# Reshaping an antibody interface with RsfS

Our target is the ribosomal silencing factor RsfS from Eubacteriales: MEKMIKKIHELLLDKKAQDIVTLSLKEVTTIADYFIVATGTSSTHINALSEHIEKELAKEHVYPKHKEGKLRGEWVLMDYTDIVIHIFNKELRSYYDLERIWNDAKRIEI

Our starting binder is an antibody Fv: VH: EVQLVESGGGLVQPGGSLKLSCAASGFTISDDDMNWVRQAPGKGLEWVARILSIWLGSDTYYADSVKDRFTISRDDSKNTAYLQMNNLKTEDTAVYYCARMSAFDTFAFDYWGQGTLVTVSS VL: QTVVTQEPSLTVSPGGTVTLTCGSSTGAVTTGNYANWVQQKPGQAPRGLIGSTSNRVSGTPARFSGSLLGGKAALTLSGVQPEDEAEYYCLLLGSSYDVFGGGTKLTVL

The site combines strand residues, including Glu68, Trp75 and Leu77, with helical ones, including Leu92, Tyr95 and Tyr96. Antibody residues are always marked heavy or light, and the rest belong to RsfS. Numbering runs sequentially along each chain.

However believable they look, all the structures and binding effects here are computed, not measured. Each trial is compared with the best design so far, the working design.

## Heavy I54K, M101L and A103I

We begin with a triple mutation. Heavy Ile54 rests against Ile31, heavy Met101 grazes Tyr96, and heavy Ala103 meets Trp75 and Tyr96.

Predicted binding is stronger, and this becomes the working design. Heavy Lys54 keeps Ile31, heavy Leu101 has no steady partner, and heavy Ile103 keeps only Trp75, while heavy Trp55 loses Phe35 and Trp75. These contacts do not explain the gain.

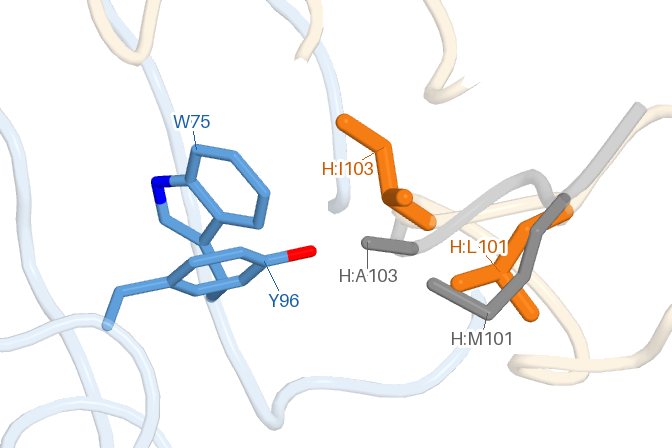
Heavy A103I and M101L near Trp75 and Tyr96, with old side chains gray, new ones orange and target residues blue. In every panel, a dashed line is a polar contact in that particular model; the discussion ignores those that don't recur across predictions.

## Heavy I103A

Now heavy Ile103, which leans on Trp75 from CDR-H3, returns to alanine.

Predicted binding is about the same, so isoleucine stays. Alanine also reaches Trp75, and the earlier gain probably owes more to heavy I54K, heavy M101L or both.

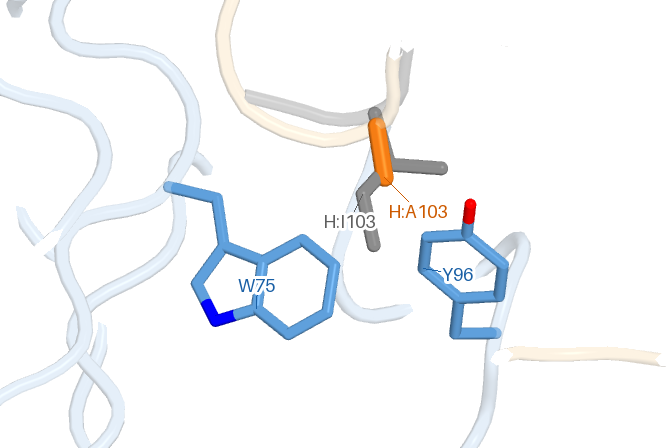
Heavy I103A beside Trp75 and Tyr96.

## Light L93D

In CDR-L3, light Leu93 only brushes Tyr95. Here it becomes aspartate.

The mutation is predicted to destabilize the complex greatly, and is dropped. The aspartate hydrogen-bonds to Tyr95, but the antibody shifts, separating heavy Asp33 from Tyr96 and heavy Phe107 from Tyr95. Perhaps the leucine supports the surrounding loops in a way a charged group cannot.

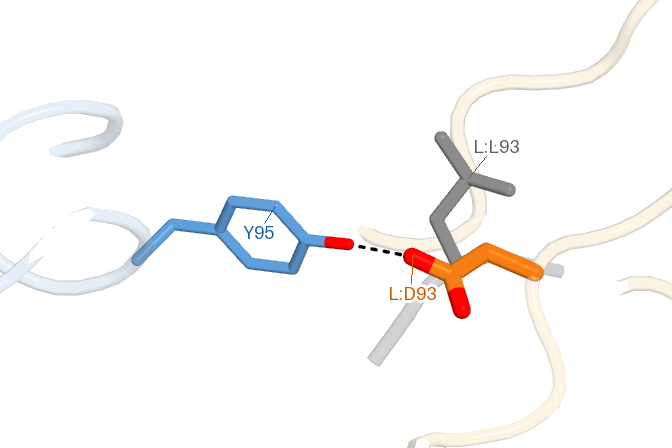
Light L93D beside Tyr95.

## Heavy D33F

Heavy Asp33, in CDR-H1, hydrogen-bonds to Tyr96. What happens with phenylalanine there?

Predicted binding is weaker, so aspartate remains. The ring lies against Tyr96 and heavy Trp55 gains contacts, but heavy Phe107 loses Leu92 and Tyr95. The new packing apparently cannot repay a lost hydrogen bond and disturbed neighbors.

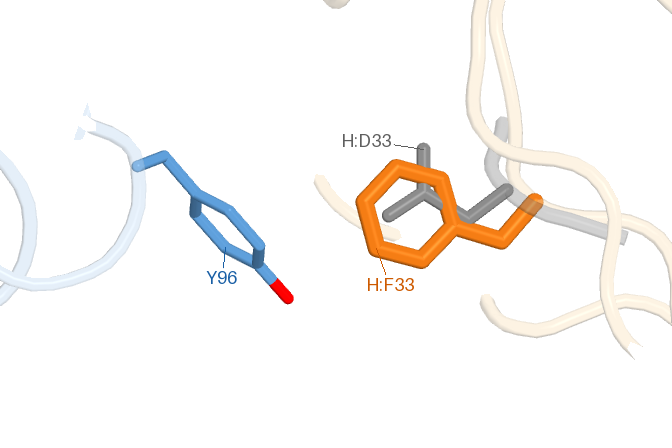
Heavy D33F next to Tyr96.

## Heavy I103T

We return to heavy Ile103, against Trp75, and substitute threonine.

This is computed to be favorable and joins the working design. Threonine keeps Trp75 and hydrogen-bonds to Lys70. Heavy Arg50 gains a hydrogen bond to Tyr95, heavy Phe104 forms a backbone hydrogen bond with Leu71, and heavy Asp31 no longer sits close to the like-charged Glu68. Since alanine and isoleucine perform alike, the hydroxyl probably matters more than size.

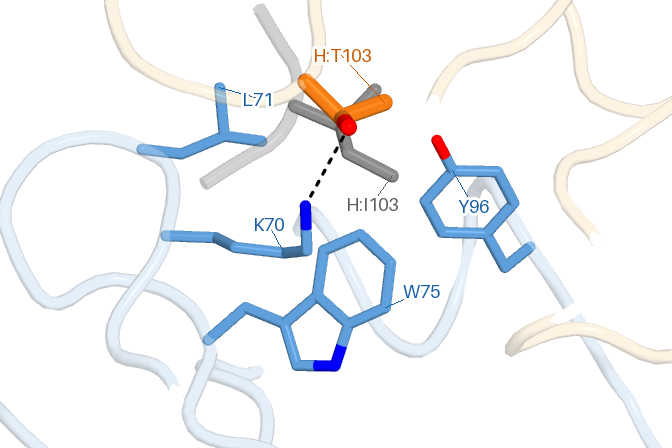
Heavy I103T among Lys70, Leu71, Trp75 and Tyr96.

## Heavy L101F

Heavy Leu101, in glancing contact with Tyr95, becomes phenylalanine.

The mutation is predicted to weaken binding, and leucine stays. The ring merely skims Tyr96, while the pose moves and heavy Asp33 and heavy Arg50 lose their hydrogen bonds to the tyrosines. A rigid ring may fit less easily here than leucine or methionine.

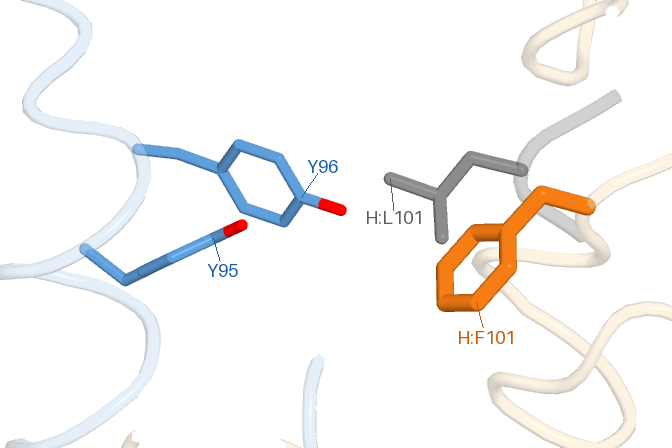
Heavy L101F near Tyr95 and Tyr96.

## Heavy T103P, F104R and F107M

This trial puts proline, arginine and methionine into CDR-H3. Beforehand, heavy Thr103 engages Lys70 and Trp75, heavy Phe104 pairs backbones with Leu71, and heavy Phe107 nestles among Leu71, Leu92, Tyr95 and Tyr96.

Predicted binding is much weaker, and the set is discarded. Heavy Arg104 makes a salt bridge with Glu68, but heavy Pro103 lacks the Lys70 bond, heavy Met107 misses Tyr96, and heavy Asp105 loses its salt bridge with Arg72. We cannot assign the cost to any one mutation.

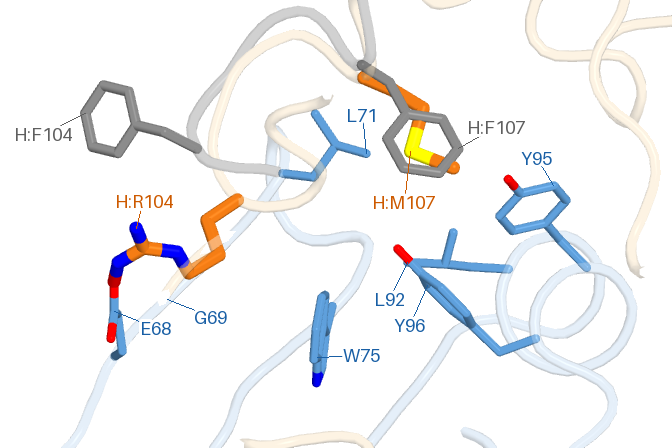
Heavy F104R and F107M with target residues including Glu68, Leu71, Leu92, Tyr95 and Tyr96.

## Heavy D59N and F107H

Heavy Asp59, touching Ile101, becomes asparagine. Heavy Phe107, in its cluster of leucines and tyrosines, becomes histidine.

The pair is computed to be strongly unfavorable and is not kept. Histidine hydrogen-bonds to Tyr96 but gives up Leu71, Leu92 and Tyr95. Asparagine hardly reaches Ile101, and the pose shifts. A polar ring plausibly suits this hydrophobic patch poorly, though its effect is not isolated.

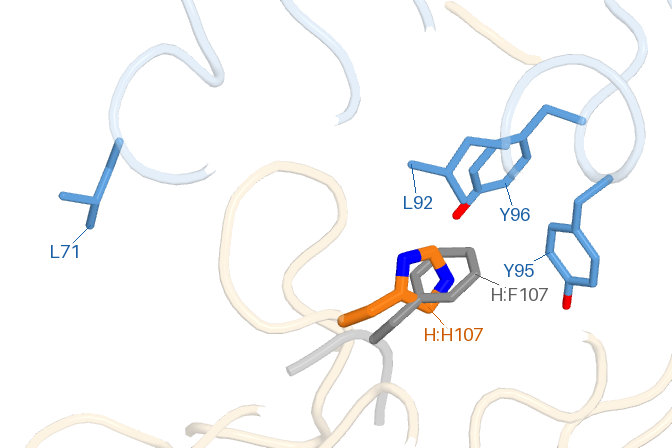
Heavy F107H among Leu71, Leu92, Tyr95 and Tyr96.

## Heavy S53F

Heavy Ser53, in CDR-H2, has no consistent contact with RsfS. It becomes phenylalanine.

This is predicted to destabilize the complex, so serine remains. The ring reaches Lys70, Trp75 and Leu77, while heavy Trp55 trades His66 for Ile31 and Val84. The added contacts leave the result unexplained, although crowding of the loop is one possibility.

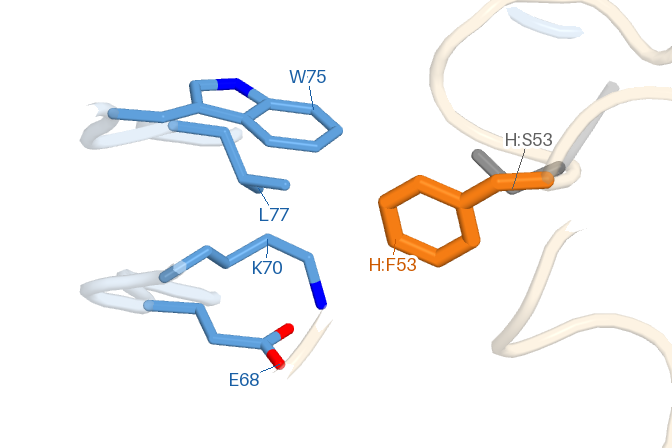
Heavy S53F near Glu68, Lys70, Trp75 and Leu77.

## Heavy D59T

Next, heavy Asp59, alongside Ile101, becomes threonine.

The mutation is computed to be roughly neutral, and the working design stands. Threonine preserves the Ile101 contact, suggesting that the negative charge is dispensable here.

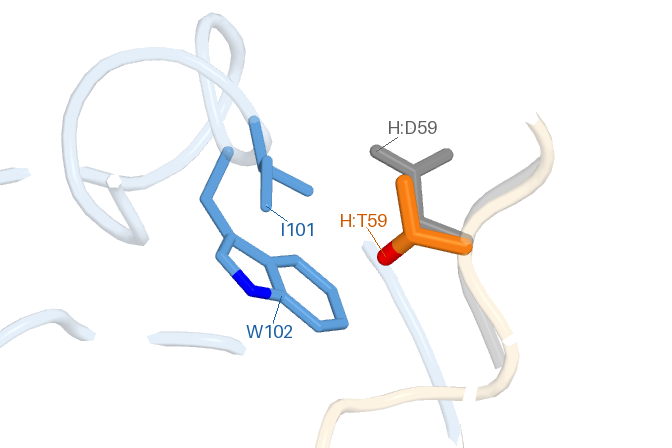
Heavy D59T beside Ile101 and Trp102.

## Heavy D31Y and G57A

Heavy Asp31, now just grazing Lys70, becomes tyrosine. Heavy Gly57, which lightly touches Thr29, Ile31, Phe35 and Trp102, becomes alanine.

Together they are predicted to strengthen binding, and both carry forward. The tyrosine lies across His66, Glu68 and Leu77, and the alanine meets Trp102. As the pose adjusts, heavy Trp55 exchanges His66 and Asp79 for Ile31, Phe35 and Val84. Removing an acid near Glu68 and improving hydrophobic fit could both help, but this trial cannot separate them.

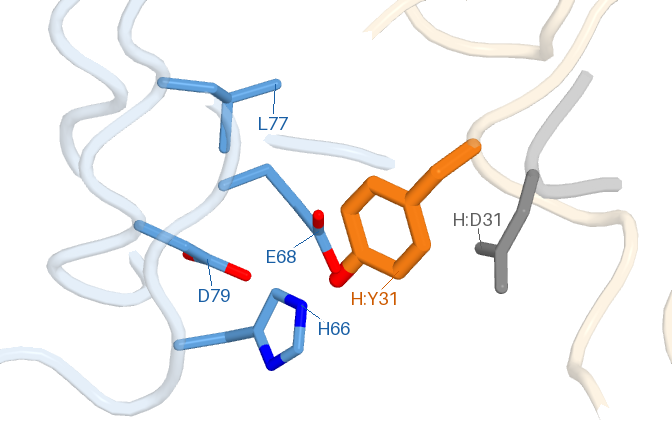
Heavy D31Y with His66, Glu68, Leu77 and Asp79.

## Heavy T106L

Back in CDR-H3, heavy Thr106 has no lasting target partner. Leucine takes its place.

Predicted binding is far weaker, so threonine stays. Leucine scarcely reaches Leu71, heavy Tyr31 loses Glu68, and the hydrogen bonds from heavy Asp33 and heavy Arg50 disappear. The threonine may matter indirectly, by maintaining the loop's shape.

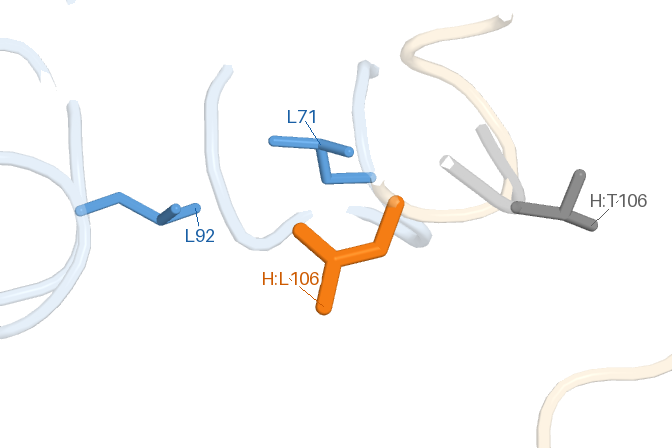
Heavy T106L near Leu71 and Leu92, with the old binder laid onto the new pose.

## Heavy F104Y and light N55D

Heavy Phe104, covering Glu68, Gly69, Trp75 and Leu77, becomes tyrosine. Light Asn55, hydrogen-bonded to Arg72 from CDR-L2, becomes aspartate.

The combination is predicted to weaken binding sharply and is set aside. Aspartate forms a salt bridge with Arg72. Tyrosine keeps Glu68 and bonds backbone to backbone with Leu71, but leaves Gly69, Trp75 and Leu77, while heavy Arg50 loses Tyr95. Lost packing may outweigh the new polar contacts, though either mutation could be responsible.

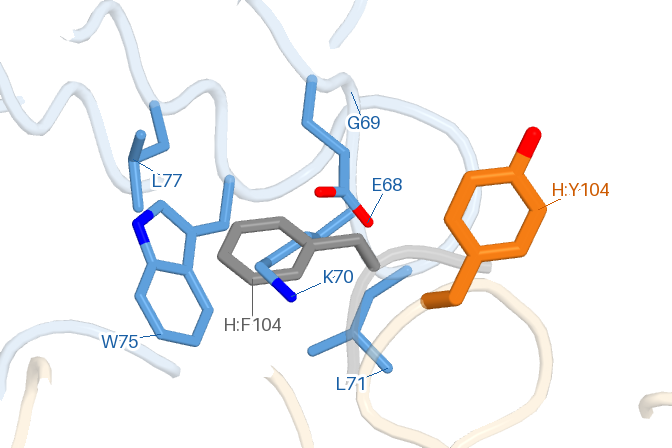
Heavy F104Y among Glu68, Gly69, Lys70, Leu71, Trp75 and Leu77.

## Heavy Y31N

Heavy Tyr31, spanning His66, Glu68 and Leu77, becomes asparagine.

Predicted binding is essentially unchanged, and tyrosine is retained. Asparagine hydrogen-bonds to Glu68, which may compensate for the missing ring.

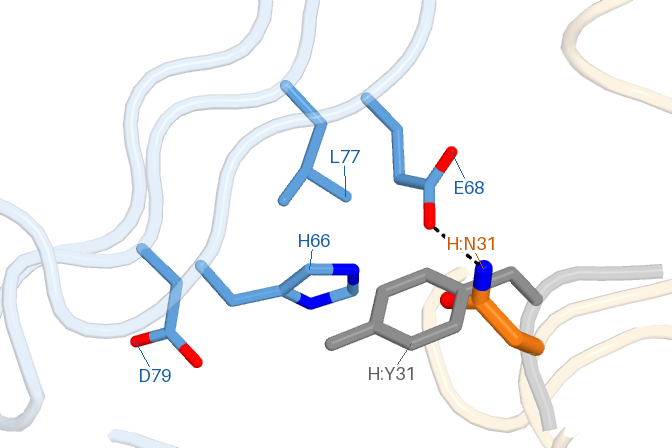
Heavy Y31N with His66, Glu68, Leu77 and Asp79.

## What RsfS asks of a binder

The best design carries heavy D31Y, I54K, G57A, M101L and A103T, and its predicted binding is much stronger than at the start, with a confidently modelled interface.

Here is its sequence: VH: EVQLVESGGGLVQPGGSLKLSCAASGFTISYDDMNWVRQAPGKGLEWVARILSKWLASDTYYADSVKDRFTISRDDSKNTAYLQMNNLKTEDTAVYYCARLSTFDTFAFDYWGQGTLVTVSS VL: QTVVTQEPSLTVSPGGTVTLTCGSSTGAVTTGNYANWVQQKPGQAPRGLIGSTSNRVSGTPARFSGSLLGGKAALTLSGVQPEDEAEYYCLLLGSSYDVFGGGTKLTVL

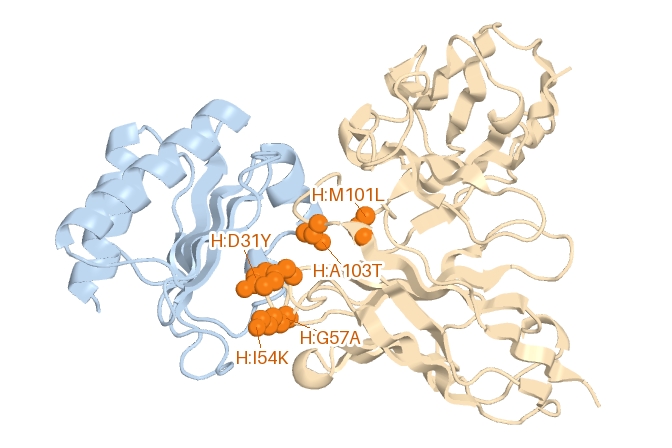
The final complex, with RsfS pale blue, the antibody pale orange and side chains that differ from the start as orange spheres.

The predictions favor a hydrophobic center. Heavy Trp55 covers Ile31, Phe35, Leu77 and Val84, while heavy Leu56 bridges Trp75, Tyr96, Leu98 and Ile101. Heavy Phe104 sits over Trp75 and Leu77, and heavy Phe107 and light Tyr34 meet Leu92 and Tyr95. Both phenylalanines appear worth keeping, although neither is mutated alone.

Around that center, they favor hydrogen bonds: heavy Asp33 to Tyr96, heavy Arg50 to Tyr95, light Thr31 to Glu91 and light Asn55 to Arg72. Threonine is preferred at heavy 103, although its Lys70 bond is absent from the final model. Heavy 31 accepts tyrosine or asparagine, both uncharged beside Glu68, and heavy 59 accepts aspartate or threonine.

They disfavor phenylalanine at heavy 33, 53 and 101, leucine at heavy 106, and aspartate at light 93. Most of those positions hardly touch RsfS beforehand, so even apparent bystanders deserve care. Above all, the predictions favor preserving the packing and hydrogen bonds around Tyr95 and Tyr96 over gaining a new contact at their expense.